Side-chain preferences of a nanobody modelled against a prevent-host-death protein

The target was the prevent-host-death protein of Amycolatopsis coloradensis, or possibly one domain of it. The binding site was a largely helical surface with adjoining loops, and the binder was a 113-residue nanobody (VHH). All structures and binding outcomes described here were predicted by computation, and none was measured in an assay.

Target sequence: MLRTTTWVRLNWGDFKELTEKQKHLVVISNRGRLVAAAMPPDQWKAMATARGIDLARLIRKGDSAVKQGLAEALRDAARGMATVSENVYGKYDTLVIAPVSILDDTVREDYARQAKRAYAEARGPAVWWSGFRRDGRPGCLSV

Starting binder sequence: EVQLVESGGGVVQPGGSLRLSCVASRISYSISFMAWYRQTPGNQRDWLATISSKGITSYADSVKGRFTVSRDNAKNTVYLQMNSLRPEDTALYYCRDLQRGYWGQGTLVTVSS

The two are predicted to dock like this:
């Protein structure tokens, strides 16, 4: 599923529910561009192993540090570094924020189109009102 | 919208075998990182096995050595071969596209004498 960086920051509890409890892979976008993929640690390990990614190349942080430093984790993902979030009390991994290169090419391209479309729909009507209806459907304003 | 359709569920005796299939309904959609899950009433869905687009597999300890996941990319299909079935394997079985988040509707497996 696709979520923005703003949504993840404002809805951290729901984001953790999606990834930790419901075992979703969440693709994160910012301004219509993919910036990271967040997933359960076991799913990341399976995907990374299948791609021959060195599992020792990880940034490890506590859950609170990842939440407070989400922008840093996303920048690290953009430069090819995965961040593992851990529960420091139980010493177990809860989440991985990884580069989008973990995704299969066709999947990444599909998400990239979705992110661009969603961003354009959120920003576009005031600048591009020629031929669009108020409900976002193509059409003539004079109809 | 892409649909994942599981099939091959049924009733078998303990020690028996079944082969489940999961096919994607849309020809323009290629299956990617695929997984099998199962669910019993009142419980969360349990992960069983994962297969990458290149055929690399992983298994939960509870099914390792008894279950085998495979794929046929030409048929856009993933399989779960289940051997040495036990009554505790009775569940609704789901396939999933891990990277897209799609679920199938499930196929019922009942292991009973």
């Amino acid at each position: 599923m696709l979520r923005t960086t703003t949504w993840v920051r404002l809805n951290w509890g729901d984001f953790k529910e999606l990834t930790e409890k419901q075992k979703h892979l969440v693709v994160i976008s910012n301004r219509g561009r993919l910036v990271a993929a967040a997933m359960p640690p076991d799913q990341w390990k399976a995907m990374a192993t299948a791609r021959g990614i060195d599992l020792a190349r990880l940034i490890r942080k506590g859950d609170s540090a990842v939440k407070q430093g989400l922008a840093e984790a996303l920048r690290d993902a953009a430069r090819g570094m995965a961040t593992v979030s851990e529960n420091v009390y139980g010493k177990y991994d809860t989440l991985v924020i990884a580069p989008v290169s973990i995704l299969d090419d066709t999947v990444r391209e599909d998400y990239a189109r979705q992110a661009k479309r969603a961003y354009a729909e959120a920003r576009g009507p005031a600048v591009w009102w020629s031929g669009f209806r108020r409900d976002g459907r193509p059409g003539c304003l004079s109809v | 919208e892409v649909q994942l359709v599981e099939s091959g569920g049924g009733v078998v005796q303990p020690g028996g075998s079944l082969r489940l299939s999961c096919v994607a309904s849309r020809i323009s959609y290629s299956i990617s990182f695929m997984a099998w899950y199962r669910q019993t009433p009142g419980n969360q869905r349990d992960w069983l096995a994962t297969i990458s687009s290149k055929g690399i597999t992983s298994y939960a300890d509870s099914v390792k050595g008894r279950f085998t996941v495979s794929r046929d990319n030409a048929k856009n299909t993933v399989y779960l071969q289940m051997n040495s079935l036990r009554p505790e394997d009775t569940a609704l079985y789901y396939c999933r596209d891990l990277q897209r988040g799609y679920w199938g509707q499930g196929t019922l497996v009942t292991v009973s004498s």

Numbering runs sequentially along each chain, without an antibody scheme. Target residues are always identified as such, and all others belong to the binder.

In the starting model, F33 (CDR1), I56 (CDR2) and L98 (CDR3) covered a helical patch formed by target A46, M47 and A50. Elsewhere in CDR3, R96 hydrogen-bonded to target K23 and H24, Q99 lay against target M47, L103 and V107, and R100 formed a salt bridge with target D110. Each mutant was made from, and compared with, the best design so far, termed the reference.

(1) S53P in CDR2 with R100N in CDR3 was a large predicted loss for binding. S53 had only grazed target D104, whereas R100 had rested on target V107 and paired with target D110. The mutant could not be placed reliably, so its contacts were unknown. Proline may have distorted CDR2, and asparagine lacks the reach and charge of arginine, but these effects could not be separated. The starting design remained the reference.

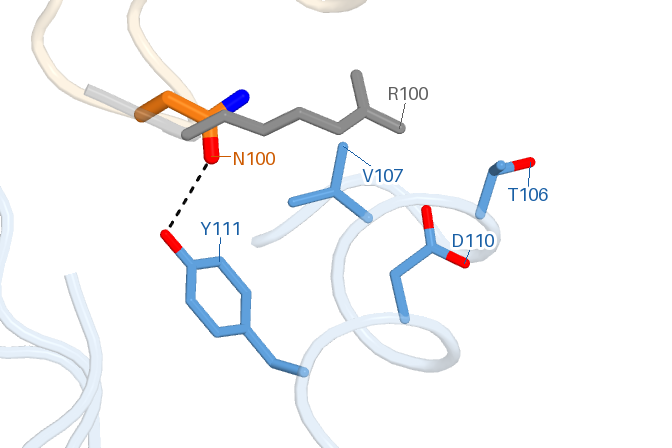
R100N beside target T106, V107, D110 and Y111, with the old side chain gray, the new one orange and target residues blue. The close-ups each come from a single predicted structure, whose polar contacts are dashed; the text follows the consensus of the predictions, so the two can differ.

(2) With F33V in CDR1 and S58L in CDR2, the binder was likely on par with the reference. F33 had covered target A46, M47 and A50, of which valine kept only the methionine. S58 had skimmed target A46, while leucine reached target D42. The binder shifted, gaining hydrogen bonds through S32 and Y37 but losing packing by I56 and L98 and the bond from R96 to the target K23 backbone. Gains and losses apparently balanced, and neither substitution was kept.

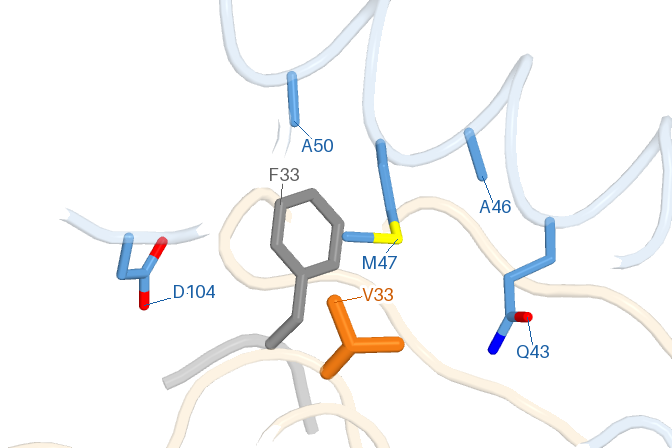
F33V with target Q43, A46, M47, A50 and D104.

(3) Versus the reference, the CDR2 mutant carrying S53R and S58V was predicted to be the stronger binder. R53 made only glancing contact with target D104 and T106, but V58 settled against target T49 and A50. S32 gained contact with target D104 and T50 with target A46, while F33 exchanged target A46 for target R51. A compact nonpolar side chain plausibly suited the small residues of this helix, although arginine near an aspartate may also have helped. Both substitutions entered the reference.

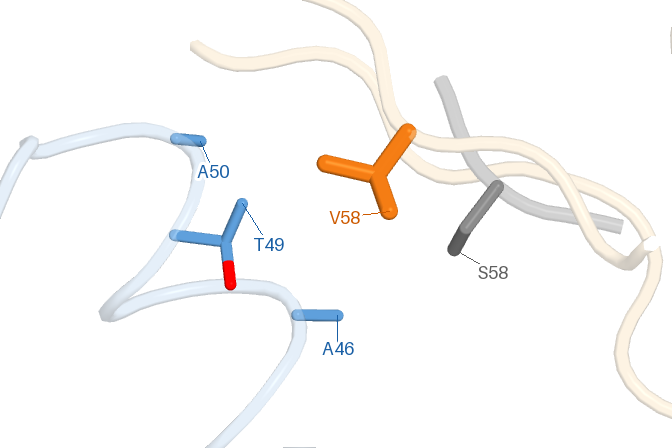
S58V with target A46, T49 and A50.

(4) The binder with V58F was expected to bind less avidly than the reference. The CDR2 side chain left target T49 and A50 for target D42 and A46, and the contacts just acquired by S32, F33 and T50 disappeared. The ring was probably too large for the space valine had occupied. V58 was retained.

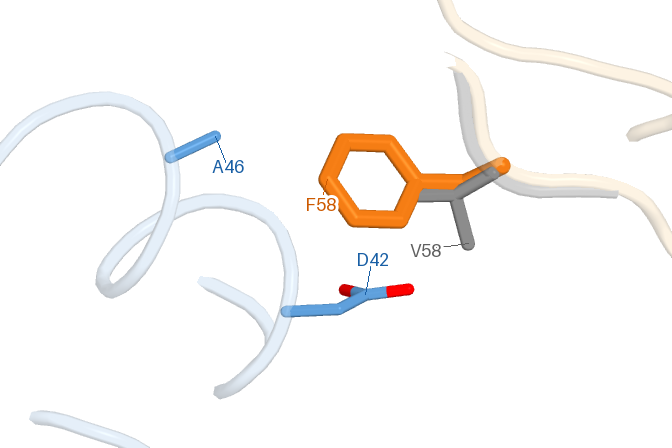
V58F with target D42 and A46, the old binder superimposed on the new pose.

(5) In simulations of the complex, the mutant with F33L in CDR1 and I56S in CDR2 bound far less favorably than the reference. F33 had spanned target M47, A50, R51 and D104, whereas leucine reached only the methionine. Serine gave up the packing of I56 on target A50 and merely brushed target A46. The binder moved, and V58 lost target T49. Shrinking both hydrophobic side chains probably loosened the fit against the helix, and the pair was discarded.

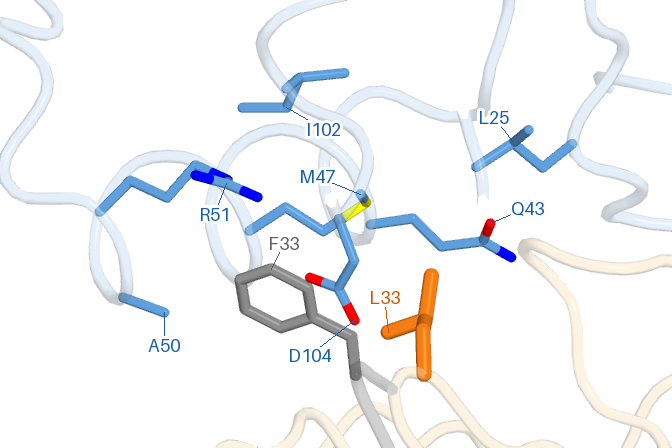
F33L with target M47, A50, R51, D104 and nearby residues.

(6) Relative to the reference, R53S with R100N was predicted to bind worse. The restored CDR2 serine hydrogen-bonded to target D104, which arginine had scarcely touched. In CDR3, N100 lost the salt bridge to target D110 and only skirted target V107 and Y111, while Q99 traded its bond to the target I102 backbone for further contact with target D104. The loss at position 100 seemed the likelier cause, though it was not isolated. The reference was unchanged.

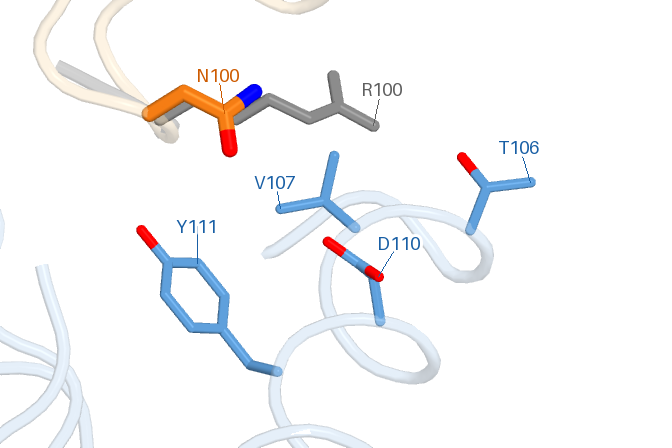
R100N with target T106, V107, D110 and Y111.

(7) L98Y with R100W, both in CDR3, was a computed loss for binding. Tyrosine kept the contact of leucine with target Q43 and added target M47. Tryptophan lay across target V107, D110 and Y111 but could not form the salt bridge, and Q99 again lost its bond to target I102. Covering a carboxylate without a polar partner, or crowding the loop with two rings, may have outweighed the added packing. Neither was adopted.

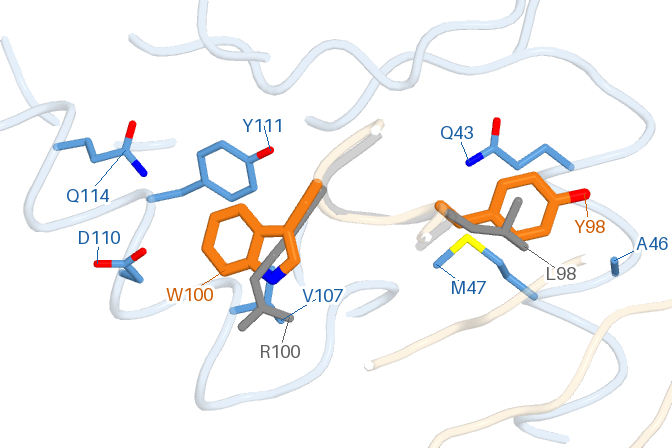
L98Y and R100W with target residues including Q43, M47, V107, D110 and Y111.

(8) With S32R in CDR1, the binder was predicted to be far poorer than the reference. Serine had sat against target D104, and no dependable model of the complex emerged with arginine. Although the charges were complementary, there may have been too little room for so long a side chain. S32 stayed.

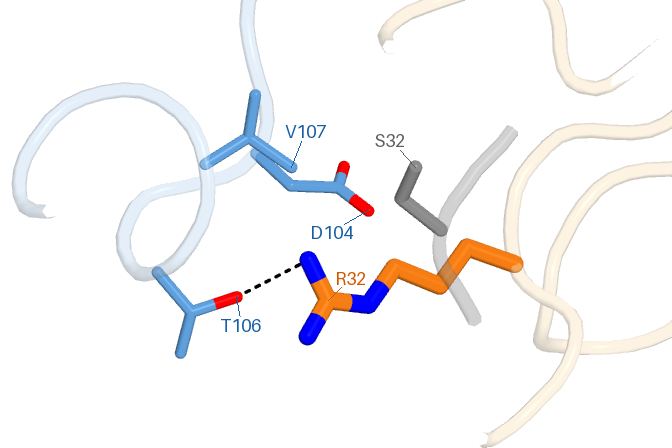
S32R with target D104, T106 and V107.

(9) Versus the reference, the I56A mutant was modelled as the weaker binder. The CDR2 isoleucine had packed against target A50, which alanine hardly reached. No other contact changed, suggesting that this small hydrophobic contact mattered in itself. I56 was kept.

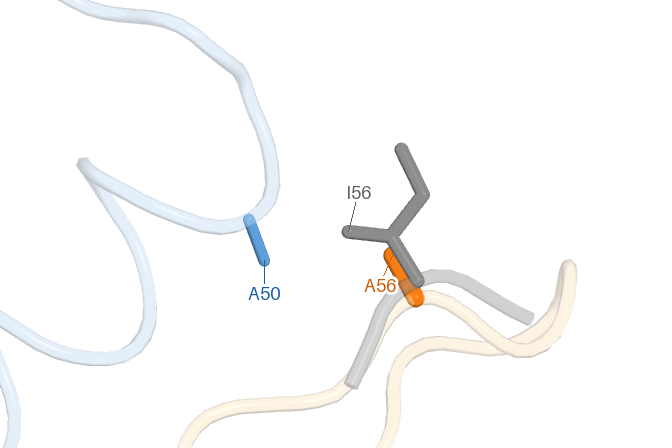
I56A with target A50.

(10) The binder with V58S in CDR2 and Q99L in CDR3 was expected to bind far less avidly than the reference. V58 had covered target T49 and A50, and Q99, besides its packing, had hydrogen-bonded to the backbone of target I102 and D104. The mutant had no reliable binding position, so the loss could not be assigned to either substitution. Neither was carried forward.

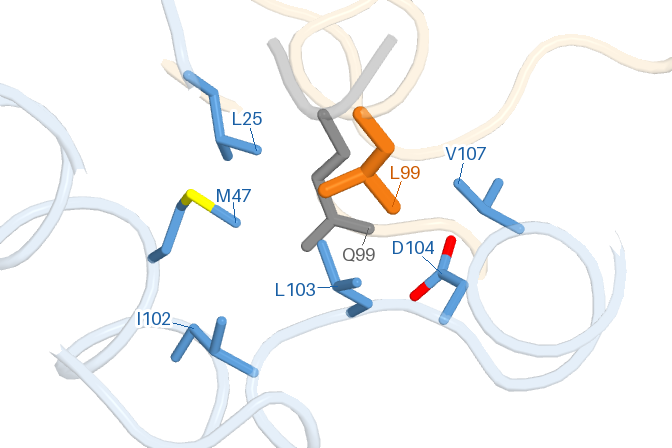
Q99L with target L25, M47, I102, L103, D104 and V107.

(11) In simulations, the mutant with T50D in CDR2 and R96Y in CDR3 bound far less favorably than the reference. Aspartate abandoned the contact of threonine with target A46 and only grazed target Q43. Tyrosine packed and hydrogen-bonded with target H24, replacing the bond from arginine to the target K23 backbone. The binder shifted, and F33 lost target A50 and R51. A charge beside the nonpolar patch may have displaced it, and the reference stood.

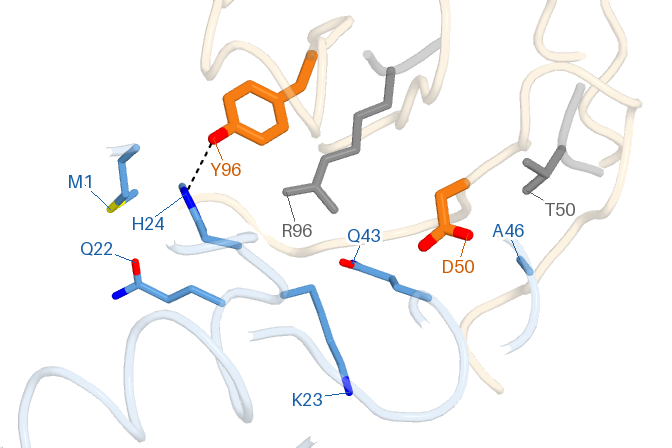
T50D and R96Y with target M1, Q22, K23, H24, Q43 and A46.

(12) Relative to the reference, the CDR3 pair R96Y and R100K was predicted to bind about the same. Here tyrosine preserved the bond to the target K23 backbone and added one to target H24. Lysine stayed on target V107 but lost the salt bridge. This tolerance of Y96 pointed to T50D as the main liability in the preceding mutant, although a gain here could have masked a loss. The reference was retained.

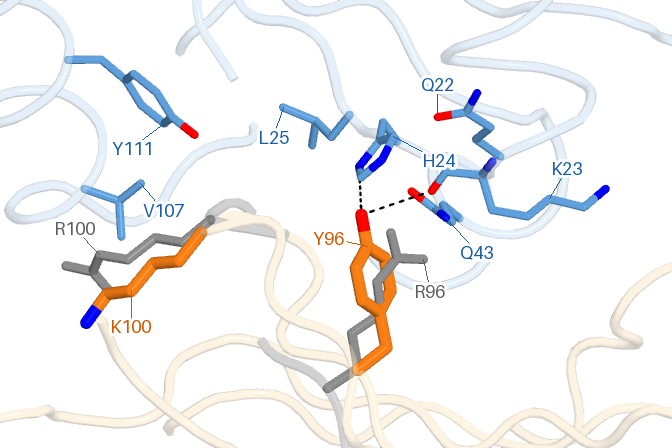
R96Y and R100K with target residues including K23, H24, V107 and Y111.

(13) G101N in CDR3 was a predicted gain for binding. Glycine had made no lasting contact, whereas asparagine packed against target H24 and L25 and hydrogen-bonded to the backbone of the latter. The amide apparently gave the binder a further hold on this loop without disturbing other contacts. This mutant became the reference.

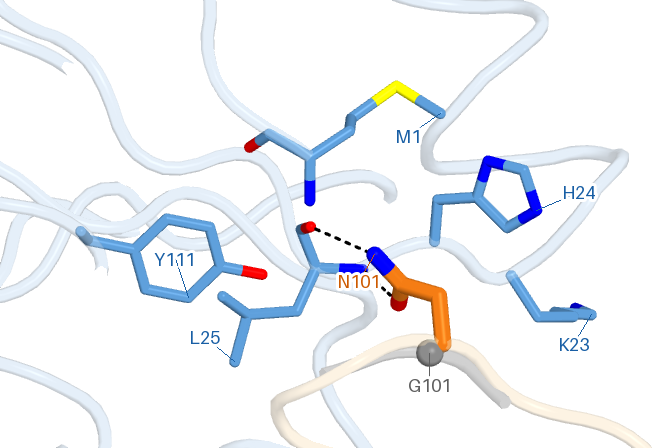
G101N with target M1, K23, H24, L25 and Y111.

(14) With Q99L and R100Y in CDR3, the binder was predicted to be better than the reference. Leucine gave up target M47 and the side-chain hydrogen bonds of glutamine, but packed against target L103, D104 and V107 and kept the bond from its own backbone to target Y111. Tyrosine retained target V107, added target Y111 and replaced the salt bridge with a hydrogen bond to target D110. Y37 lost a bond to target Q43. Unlike tryptophan earlier, tyrosine offered the carboxylate a hydrogen bond, which may have helped, but the gain belonged to the pair. The result also implicated V58S in mutant 10, albeit in a different background. Both substitutions were adopted.

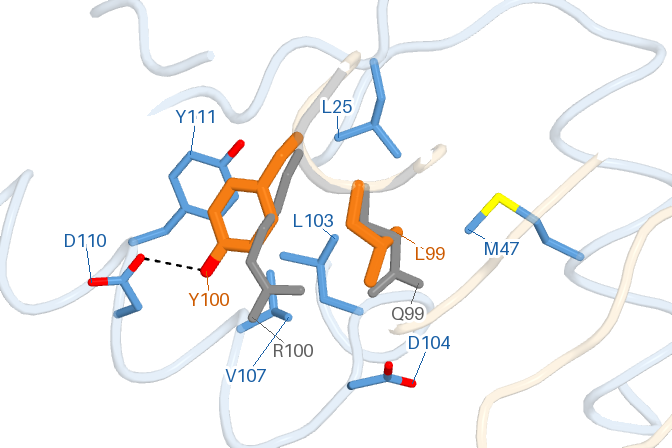
Q99L and R100Y with target residues including L103, D104, V107, D110 and Y111.

(15) Versus the reference, the CDR3 mutant R96W was computed to be the weaker binder. Tryptophan still lay against target K23 but lost the hydrogen bond to its backbone, and a new contact between W103 and target H24 apparently did not compensate. The bond probably mattered in this pose, since the tolerated tyrosine of mutant 12 had preserved it. R96 was kept.

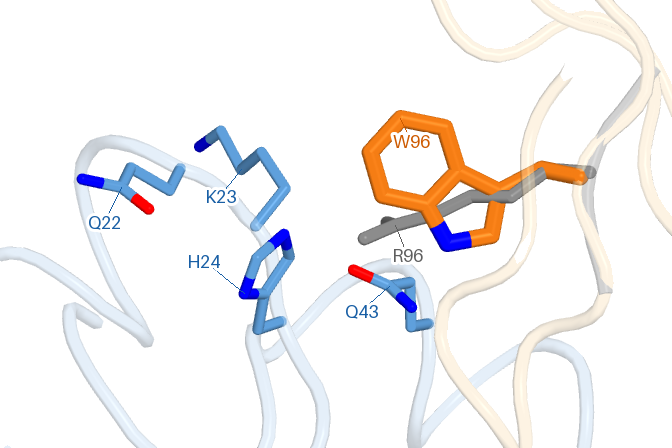
R96W with target Q22, K23, H24 and Q43.

The best design overall was mutant 14, carrying S53R, S58V, Q99L, R100Y and G101N. It was predicted to bind far better than the starting design, and its interface was modelled with confidence.

Final binder sequence: EVQLVESGGGVVQPGGSLRLSCVASRISYSISFMAWYRQTPGNQRDWLATISRKGITVYADSVKGRFTVSRDNAKNTVYLQMNSLRPEDTALYYCRDLLYNYWGQGTLVTVSS

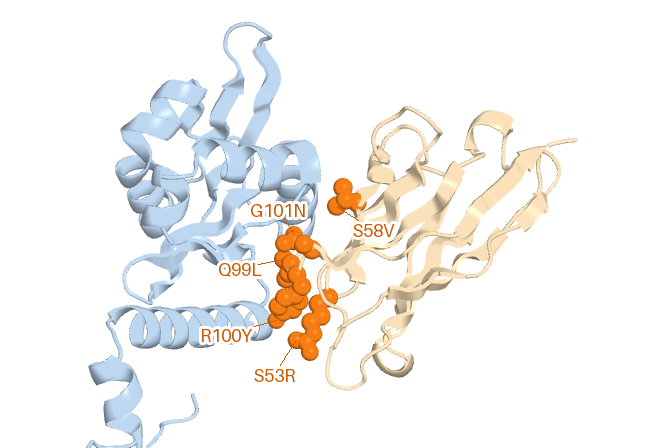
The final complex, with the target pale blue, the binder pale orange and side chains that differ from the start as orange spheres.

Taken together, the predictions favored close hydrophobic coverage of the helix bearing target A46, M47, T49 and A50. This came from an aromatic F33, aliphatic I56 and L98, and compact V58 and T50, supported by framework W47. At the loop from target K23 to L25, they favored side chains able to hydrogen-bond to the backbone, namely R96 and N101. From target L103 to Y111, they favored the nonpolar L99 paired with Y100, a ring with a hydrogen-bonding tip, so a salt bridge to target D110 was dispensable. R53 lay against target D104, but its own contribution was never isolated.

Single substitutions argued against arginine at position 32, phenylalanine at 58, alanine at 56 and tryptophan at 96. Less certainly, because they came in pairs, the predictions disfavored aspartate at 50, proline at 53, serine at 58, asparagine at 100, joint shrinkage of 33 and 56, and large rings at both 98 and 100.